Researcher: The target is coenzyme PQQ synthesis protein D (PqqD) from Sanguibacter keddieii.
Target sequence: MKYILSDSVAMTRTDYGYVILDTRKSKYFQVNAVAGEMLKLLASGRCVSDVAQSVADTYDIPGTRVLRDLEALISEALGACIIEQVSE
Starting nanobody, numbered sequentially along the chain: QVQLVETGGGLVQAGGSLRLSCAASGRTLSDYPVAWFRQAPGTEREFVALIVYDGIIFYADSVKGRFVISRDNDKNMAYLQMNSLKSEDTAIYYCGANPNGGFIQLNNEKNYDYWGQGTQVTVSS

Modelled complex:
């Protein structure tokens, strides 16, 4: 499973985490630093399992917890049209 | 828990200025997003301005350049300075907060769990 940022979306790092701007729809989102890191890694073309492994290693968090949180984040981001699933 | 109280509304002539205040208690305003929304009769609440945890600010296009949101962390207050007021700005203004964090659409009223009772702003022509 691979995802990309929607073409109207930009992410900006903040001290808290990230602000996500959808310039076409004028929607503004906030996520914490871990969630923002996960979205950036997804958007770079990495698959879900690679993103989960990278975050688990970086933050020393159990991989099963990271994967659960990543799946919830993907569901929310898809529903908000921030990311799109890429077909092969 | 957060409690919010808006003050500073009133009657003002077009072209005038007004400053709204949002007093928070329970939790520190700097720890979560705070937003101003407004509602005219017969409409849904409309996003006006917001300030997030680290001071990043967004405005609705209709108020950009005329309104200034700010926060005083020492007093646990948020403010909305409204300049160059127009009759279209007439509404009840609400401050809202979402201390829960996570994935939040900042300019959607449904993502704010705590609201004040509102303060009326009336702009006469």
């Amino acid at each position: 499973m691979k995802y990309i940022l929607s073409d109207s979306v930009a992410m900006t790092r903040t001290d808290y985490g990230y602000v996500i701007l959808d310039t076409r729809k004028s929607k503004y989102f906030q996520v914490n630093a871990v969630a923002g890191e996960m979205l950036k890694l997804l958007a770079s073309g990495r698959c879900v399992s690679d993103v989960a492994q990278s975050v688990a290693d970086t933050y020393d968090i159990p991989g099963t917890r990271v994967l659960r949180d990543l799946e919830a984040l993907i569901s929310e981001a898809l529903g908000a049209c921030i990311i799109e699933q890429v077909s092969e | 828990q957060v409690q919010l109280v808006e003050t500073g509304g009133g009657l003002v002539q077009a072209g005038g200025s007004l400053r709204l205040s949002c007093a928070a208690s329970g939790r520190t305003l700097s720890d979560y997003p705070v937003a101003w929304f407004r509602q005219a009769p017969g409409t849904e609440r409309e996003f006006v301005a917001l300030i997030v945890y680290d001071g990043i600010i967004f405005y609705a296009d209709s108020v950009k350049g005329r309104f200034v949101i700010s926060r005083d962390n020492d007093k646990n207050m948020a403010y909305l300075q409204m300049n160059s007021l127009k009759s279209e700005d007439t509404a009840i203004y609400y401050c809202g907060a979402n201390p829960n964090g996570g994935f939040i659409q900042l300019n959607n009223e449904k993502n704010y769990d705590y609201w004040g009772q509102g303060t009326q702003v009336t702009v006469s022509s």
The structures and binding effects discussed here are plausible, but all are computed and none is measured. What does the mutant P33A/N98V/I104Q do? Residue 33 is in CDR1, the other two in CDR3.

Modeller: It is predicted to be strongly beneficial and becomes the current lead, so all three replacements carry forward. Ile104 already pairs backbone to backbone with the target's Gln30. Gln104 keeps that pairing and adds a side-chain hydrogen bond to the same residue, probably a good match of polar with polar. Ala33 touches Gln30 as lightly as Pro33 did, and Val98 makes slight contact with it where Asn98 had none. The three come together, so the gain can't be assigned to Gln104 alone.

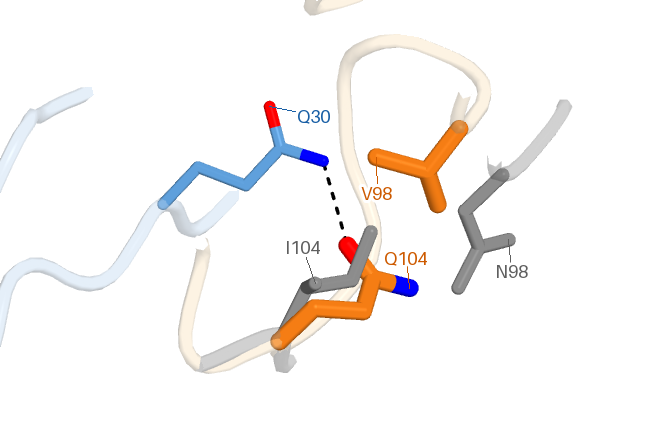
Close-up of I104Q and N98V near target Gln30, with the old side chains in gray, the new ones in orange and the target's residues in blue. The close-ups each come from a single predicted structure, whose polar contacts are dashed; the text counts only contacts that most of the models share.

Researcher: On that lead, what about D31R/N100P/Q105H, one replacement in CDR1 and two in CDR3?

Modeller: This mutant underperforms by a wide margin in silico, and the current lead stays. Arg31 gains contact with target Tyr16, which Asp31 lacked, while Pro100 gives up Asn100's contact with Tyr16 and only grazes Gln30. His105 still lies against Lys27 and Phe29, as Gln105 did. Backbone hydrogen bonds from the binder's Pro99 and Gly101 to Gln30 disappear. That loss may matter, but the contacts don't settle the cause.

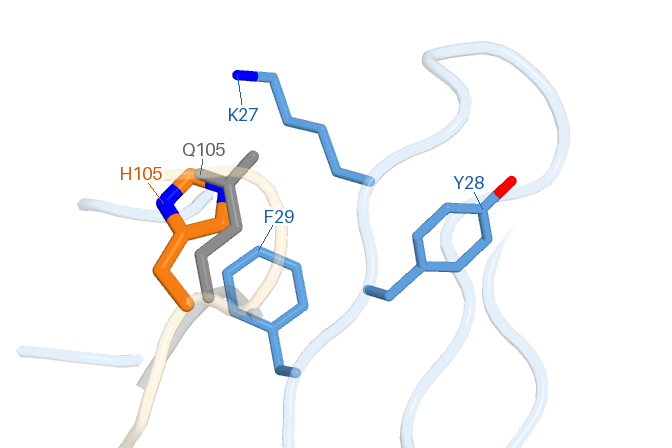
Close-up of Q105H beside target residues Lys27, Tyr28 and Phe29.

Researcher: Consider I56V/F58K in CDR2 with G102R/F103I in CDR3.

Modeller: Strongly deleterious, by prediction. In the current lead, Ile56 touches target Thr14, Phe58 covers Val19 and Tyr28, and Phe103 fills a largely nonpolar patch around Phe29, Val31, Leu73, Glu76, Ala77 and Ile82. Gly102 makes only light contact with Gln30, Val31 and Asn32. The model finds no reliable placement for the mutant, so there are no new contacts to compare. Swapping Phe58's greasy ring for a charged lysine is a likely contributor, though not an isolated one. The lead is unchanged.

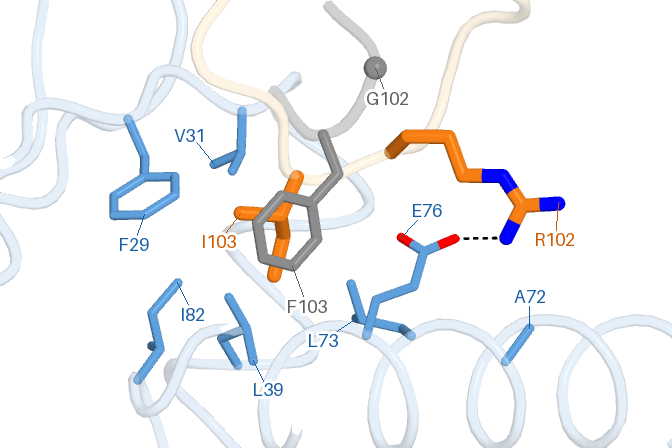
Close-up of F103I and G102R, with target residues including Phe29, Val31, Leu73, Glu76 and Ile82.

Researcher: What if position 58 stays aromatic: I56V/F58W, plus V98R in CDR3?

Modeller: That mutant is also predicted to be much worse than the current lead, which is kept. Again no trustworthy pose emerges. What is at stake is Ile56 against Thr14, Phe58 against Val19 and Tyr28, and Val98's faint contact with Gln30. Tryptophan is larger than phenylalanine and may be too big for the space at 58, but Arg98 changes at the same time, so the blame can't be divided.

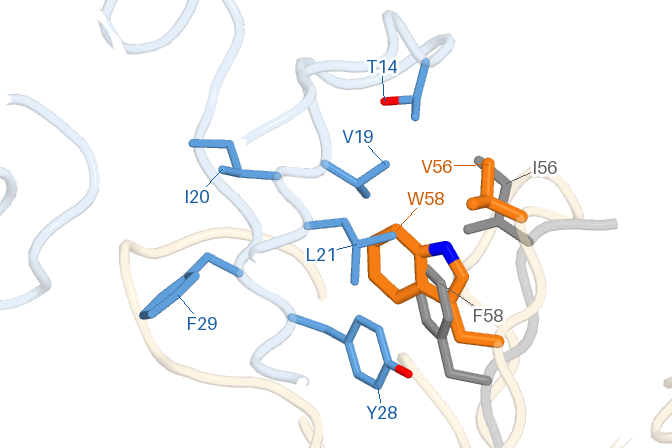
Close-up of F58W and I56V, with target residues including Thr14, Val19, Tyr28 and Phe29.

Researcher: And Y53I/Y59Q/F103H/L106T, split between CDR2 and CDR3?

Modeller: In silico it falls far short, so none of it is adopted. In the lead, Tyr53 sits against target Asp15 and Tyr16, and Tyr59 lightly meets Tyr28. Phe103 occupies its greasy patch, while Leu106 covers Phe29 and Gln30 and pairs with Tyr28 through the backbone. The mutant's pose is too uncertain to read. Histidine and threonine are more polar than the phenylalanine and leucine they replace, which probably suits these nonpolar contacts poorly.

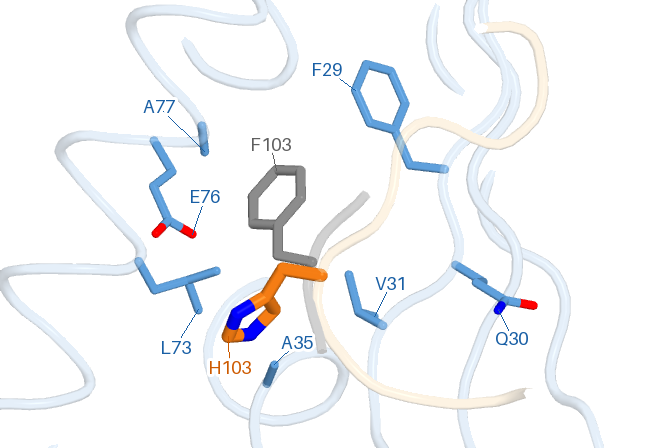
Close-up of F103H among target residues including Phe29, Val31, Leu73, Glu76 and Ala77.

Researcher: Take D31R and N100P again, now with P99A instead of a change at 105.

Modeller: D31R/P99A/N100P is predicted to be deleterious, though less severely than the earlier mutant sharing two of its replacements. The current lead holds. Arg31 again reaches target Tyr16, Pro100 keeps Asn100's contact with Tyr16, and residue 99 keeps its backbone hydrogen bond to Gln30. Gly101 loses its own hydrogen bond to Gln30, yet Phe103, Gln104 and Leu106 each pick up a contact. On balance, the contacts don't explain the drop.

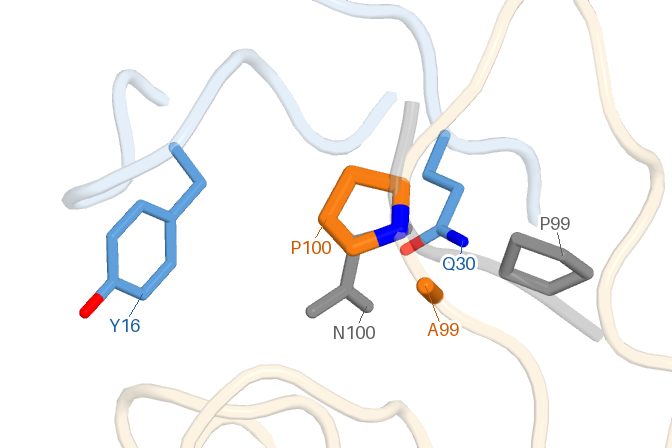
Close-up of N100P and P99A near target residues Tyr16 and Gln30.

Researcher: N100P appears once more in S30G/P99F/N100P/G102L. Residue 30 is in CDR1, the rest in CDR3.

Modeller: This one outperforms the current lead in silico and replaces it, with all four replacements carried forward. Leu102 now covers target Asp69, Ala72 and Leu73, where Gly102 had only light contact with Gln30, Val31 and Asn32. A nonpolar side chain plausibly suits Ala72 and Leu73. Pro100 moves from Tyr16 to Gln30 and Asn32, and Asp31 now meets Tyr16. There are costs: Phe99 merely grazes Gln30, without Pro99's backbone hydrogen bond, and Gly101 loses its bond to Gln30 too. Residue 30 touches nothing on the target before or after.

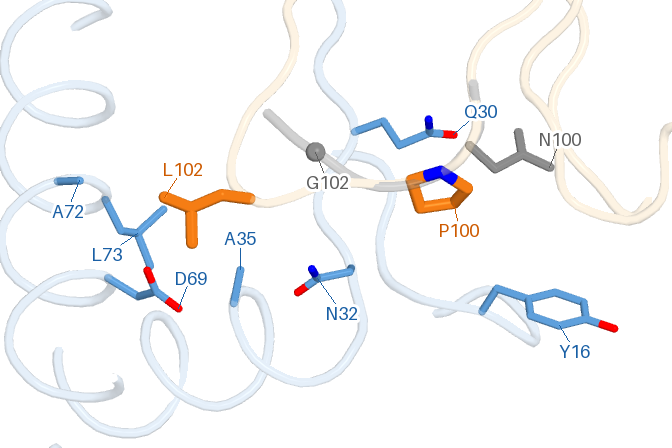
Close-up of G102L and N100P, with target residues including Tyr16, Gln30, Asn32, Asp69, Ala72 and Leu73.

Researcher: From this new lead, what does Y53N/L102G/Q104L do?

Modeller: It is predicted to be strongly deleterious, and the lead stays put. Tyr53 hydrogen-bonds to target Asp15 and rests against it, Leu102 covers Asp69, Ala72 and Leu73, and Gln104 bonds to Gln30 through both backbone and side chain. No dependable pose comes back for the mutant. Glycine has no side chain to cover the patch and leucine can't make a side-chain hydrogen bond, so both probably cost something.

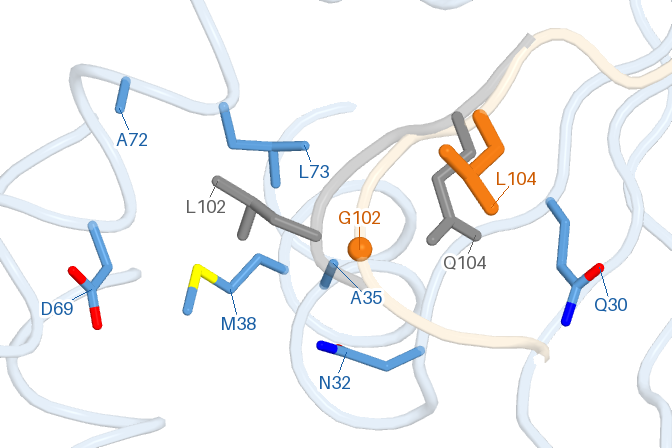
Close-up of L102G and Q104L, with target residues including Gln30, Asn32, Asp69, Ala72 and Leu73.

Researcher: What about D31E/F58H/P100N/Q105R, which touches all three loops?

Modeller: It is far below the current lead by prediction and is dropped. Before the change, Asp31 lies against target Tyr16, Phe58 against Val19, Leu21 and Tyr28, Pro100 against Gln30 and Asn32, and Gln105 against Phe29. Afterwards the model gives no placement worth interpreting. D31E keeps the negative charge, so it is the mildest replacement. Arg105 brings a positive charge up to a nonpolar ring, which may hurt, but nothing here singles it out.

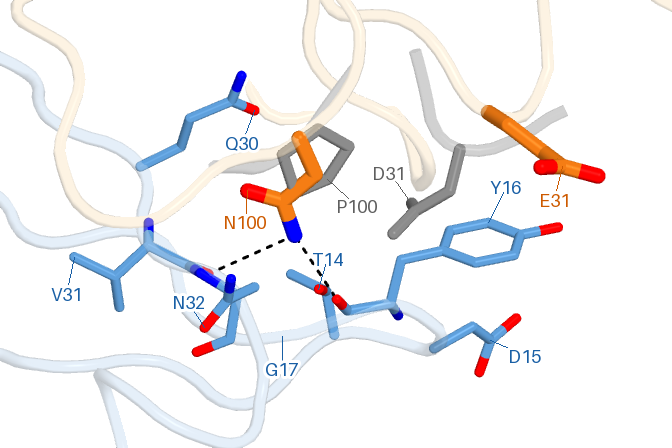
Close-up of P100N and D31E, with target residues including Asp15, Tyr16, Gln30 and Asn32.

Researcher: Now a mutant entirely within CDR3: P100N/L102G/N111D/D113H.

Modeller: Deleterious in silico, so the lead remains as it was. Here the pose is readable. Gly102 gives up the contact with target Asp69, Ala72 and Leu73 and instead pairs through its backbone with Asn32, while Gly101 loses its own pairing there. Asn100 keeps Gln30 but not Asn32. Asp31's contact with Tyr16 and Leu50's with Tyr28 also go. Losing leucine's nonpolar cover is a reasonable suspect. Residues 111 and 113 don't meet the target in either version, so their contacts say nothing about their effect.

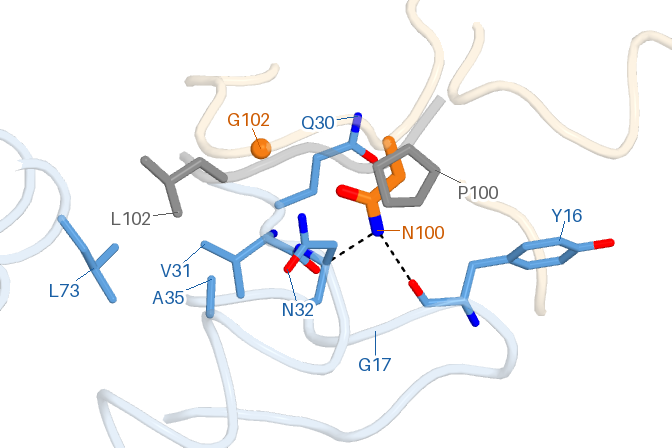
Close-up of L102G and P100N, with target residues including Tyr16, Gln30, Asn32, Ala35 and Leu73.

Researcher: D54K would put a positive charge near the target's Asp15. How does it fare within A33Q/D54K/G101Y/F103V?

Modeller: The combination underperforms badly in silico, and the lead is retained. Asp54 only brushes Asp15, so lysine looks sensible on charge alone, but with no reliable pose there is no sign that a salt bridge forms. Ala33's light contact with Gln30, Gly101's backbone pairing with Asn32 and Phe103's broad nonpolar contacts are all put at risk together. Valine is much smaller than phenylalanine and probably fills that patch less well.

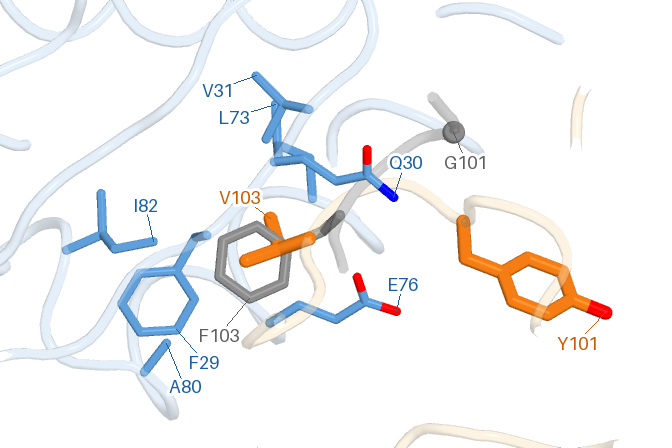
Close-up of F103V and G101Y, with target residues including Phe29, Leu73, Glu76, Ala80 and Ile82.

Researcher: Y53R offers Asp15 a positive charge as well. What is predicted for Y53R/Q105V/N107W?

Modeller: A strongly deleterious effect, with the lead unchanged. Tyr53 already hydrogen-bonds to target Asp15, and Gln105 rests on Phe29. Asn107's side chain hydrogen-bonds to the backbone of Ser26 and Tyr28. The mutant has no trustworthy pose of its own. Tryptophan is bulky and mostly nonpolar, so it is probably a poor substitute for asparagine there, though the other replacements may share the blame.

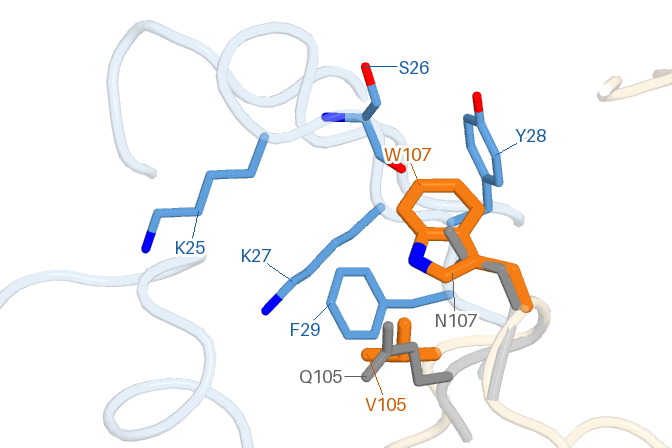
Close-up of N107W and Q105V, with the variant laid onto the earlier design's pose, near target residues Ser26, Lys27, Tyr28 and Phe29.

Researcher: F103V returns in L50W/Y53H/F103V/L106V. Does this mutant give a pose?

Modeller: Yes, but a shifted one, and the mutant is predicted to be far worse than the lead, which stands. Val103 keeps target Phe29 and Glu76, adds Val31 and a backbone hydrogen bond to Glu76, but loses Leu73, Ala77, Ala80 and Ile82. Val106 keeps its backbone pairing with Tyr28 but no longer covers Phe29 or Gln30. Trp50 swaps Leu50's contact with Tyr28 for a faint one with Gln30, and His53 loses Asp15. Smaller side chains at 103 and 106 likely leave nonpolar surface uncovered.

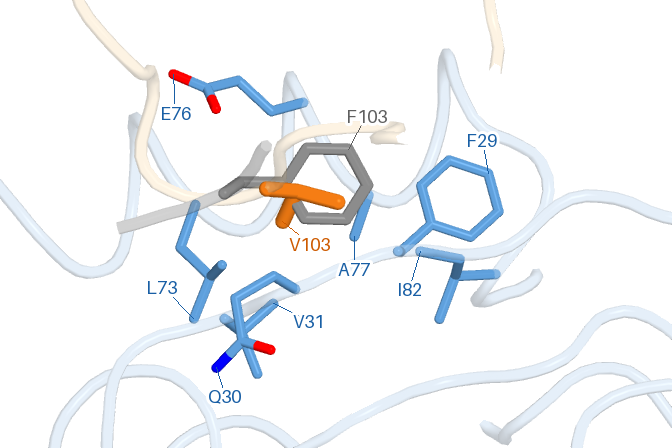
Close-up of F103V, with target residues including Phe29, Val31, Leu73, Glu76, Ala77 and Ile82.

Researcher: Leucine is closer in size to phenylalanine. What about F58S/F99I/F103L?

Modeller: Still deleterious by prediction, if less drastically, so nothing is carried forward. Leu103 retains target Phe29, Glu76, Ala77 and Ile82 and gains Val31, but loses Leu73 and Ala80. Ser58 keeps Tyr28 and gives up Val19 and Leu21, as expected for a small polar side chain. Ile99 touches Gln30 as weakly as Phe99 did. Elsewhere, Asn107 loses its hydrogen bond to Ser26's backbone.

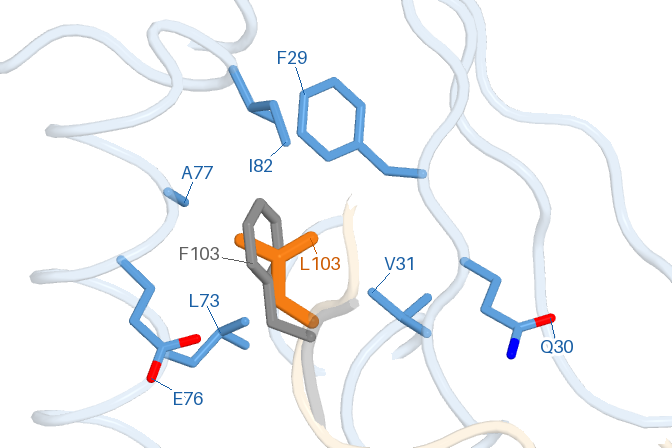
Close-up of F103L, with target residues including Phe29, Val31, Leu73, Glu76, Ala77 and Ile82.

Researcher: How about two tryptophans in CDR2 with a subtle CDR3 change: L50W/V52W/L106I?

Modeller: It underperforms heavily in silico, leaving the lead in place. Leu50 sits on target Tyr28, Val52 on Val19, and Leu106 on Tyr28, Phe29 and Gln30 with a backbone pairing to Tyr28. No usable pose results. The added bulk of two tryptophans may crowd this surface, whereas L106I barely alters size or polarity.

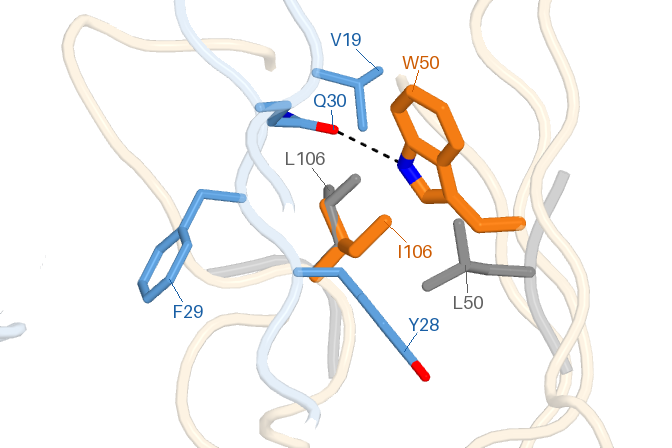
Close-up of L106I and L50W near target residues Val19, Tyr28, Phe29 and Gln30.

Researcher: L102G and Q104L were paired before. What happens in F99A/L102G/Q104L?

Modeller: The prediction is deleterious, and the current lead survives. This time the contacts can be read. Leu104 keeps the backbone pairing with target Gln30 and lies against it, but the side-chain hydrogen bond is gone. Gly102 falls back to light contact with Gln30, Val31 and Asn32, abandoning Asp69, Ala72 and Leu73. Ala99 gains a backbone hydrogen bond to Gln30, which evidently doesn't make up the difference.

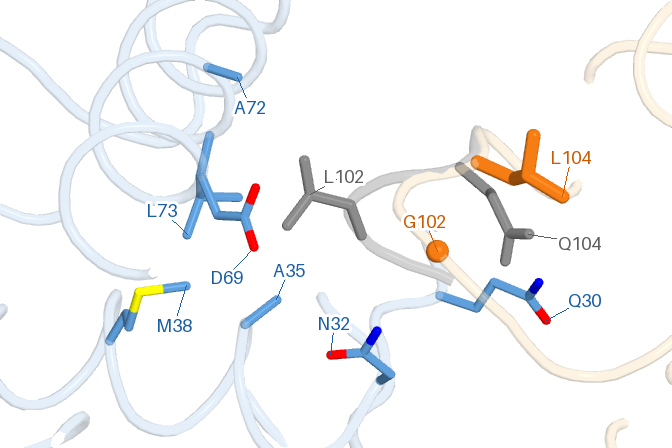
Close-up of L102G and Q104L, with target residues including Gln30, Asn32, Asp69, Ala72 and Leu73.

Researcher: Could a charge at 107 engage the target's Lys27? The mutant is A33I/V98R/F99Y/N107D.

Modeller: It does engage it, yet the mutant is predicted to be strongly deleterious and is set aside. Asp107 forms a salt bridge with Lys27 and still touches Tyr28, but loses Asn107's hydrogen bonds to the backbone of Ser26 and Tyr28. The salt bridge may not repay that loss. Ile33 sits more firmly on Gln30 than Ala33 did, while Arg98 and Tyr99 lose even the slight contact their predecessors had.

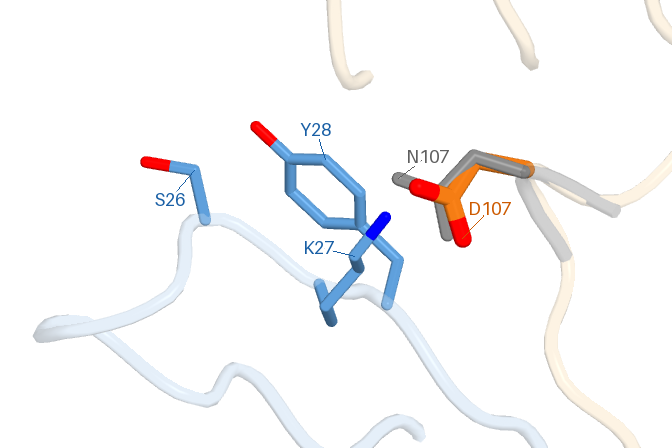
Close-up of N107D near target residues Ser26, Lys27 and Tyr28.

Researcher: And I56S/F58M/G101N/L102D?

Modeller: Far worse than the lead in silico, so the lead is kept. The side chains replaced are Ile56, on target Val19; Phe58, on Val19, Leu21 and Tyr28; and Leu102, on Asp69, Ala72 and Leu73. Gly101 contributes a backbone pairing with Asn32. The mutant's placement is unreliable. Asp102 would bring a negative charge towards Asp69, likely unfavourable, but its share of the effect is unknown.

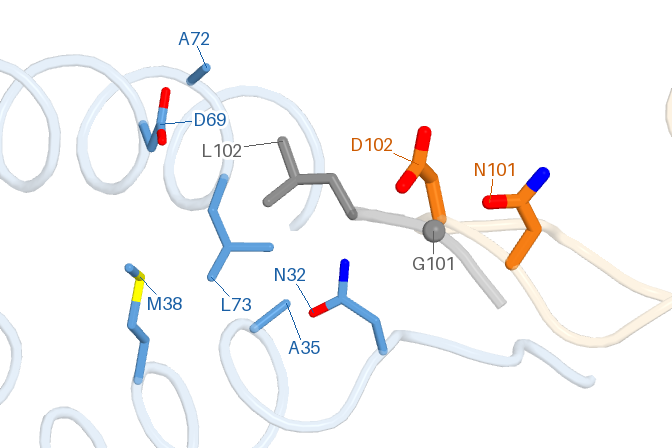
Close-up of L102D and G101N, with target residues including Asn32, Asp69, Ala72 and Leu73.

Researcher: What is predicted for Y53T/F58H/N107Q?

Modeller: A beneficial effect: it outperforms the lead and takes its place, with all three replacements kept. Gln107 retains the side-chain hydrogen bonds to the backbone of target Ser26 and Tyr28, stays against Tyr28 and adds contact with Lys27. It keeps asparagine's amide on a longer side chain, which plausibly helps. Thr53 gives up Asp15 and only skims Thr14, and His58 keeps Tyr28 but loses Val19 and Leu21. Phe99 and Pro100 both gain Tyr16. F58H also sat in a strongly deleterious mutant, so its effect seems to depend on its companions.

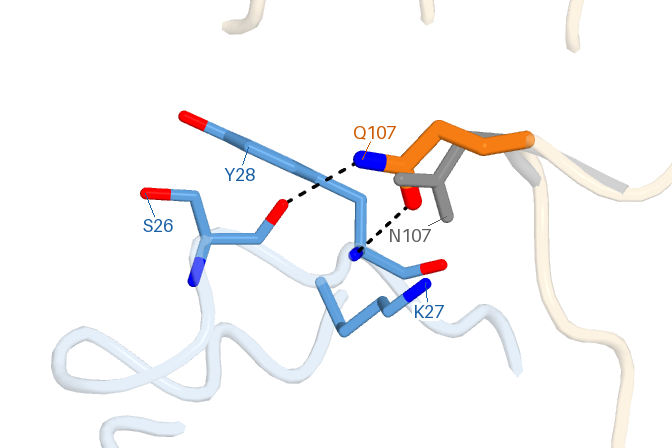
Close-up of N107Q near target residues Ser26, Lys27 and Tyr28.

Researcher: Which design is the best overall, and how does it compare with the start?

Modeller: This latest lead is the best overall, and it is predicted to be far better than the starting design.
Final sequence: QVQLVETGGGLVQAGGSLRLSCAASGRTLGDYAVAWFRQAPGTEREFVALIVTDGIIHYADSVKGRFVISRDNDKNMAYLQMNSLKSEDTAIYYCGAVFPGLFQQLQNEKNYDYWGQGTQVTVSS

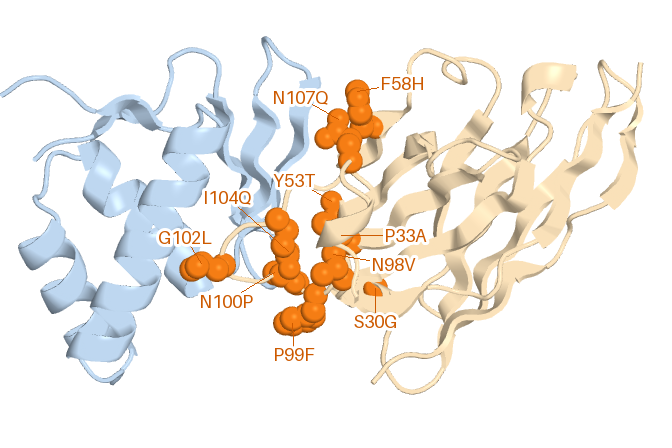
The whole final complex, with the target in pale blue, the binder in pale orange and the side chains that differ from the start as orange spheres.

Researcher: What, then, does this target want from a binder?

Modeller: The predictions favor a CDR3 that pairs with the target's strand and covers the nonpolar surface beside it. At 103 they favor phenylalanine, against Phe29, Leu73, Ala77, Ala80 and Ile82: isoleucine, histidine, valine and leucine all appear only in losing mutants. At 106, leucine is favored over threonine, valine and isoleucine. At 102, leucine arrives in a winning group, while glycine and aspartate in its place accompany losses.

Polar side chains matter where they meet the strand. Gln104 suits Gln30 better than leucine appears to. Position 107 wants an amide that reaches the backbone of Ser26 and Tyr28: glutamine is in the best design, asparagine serves before it, and tryptophan and aspartate do not fare well. Gln105 is best left alone, since histidine, arginine and valine all coincide with losses.

CDR2 gives a supporting contact, with Leu50, Val52 and Ile56 against Val19 and Tyr28. Tryptophan at 50 goes badly in both mutants that carry it. Position 58 accepts phenylalanine or, in the right company, histidine, while lysine, tryptophan, serine and methionine appear only in losers. Position 53 can give up its bond to Asp15 when threonine comes with the other changes of the best design. Proline at 100 is similarly dependent on context.

So the things to avoid are charges on the nonpolar patches, undersized side chains at 103, and a salt bridge bought at the price of backbone hydrogen bonds. Almost every lesson comes from replacements made together, so each is a predicted tendency, not a proven rule for one residue.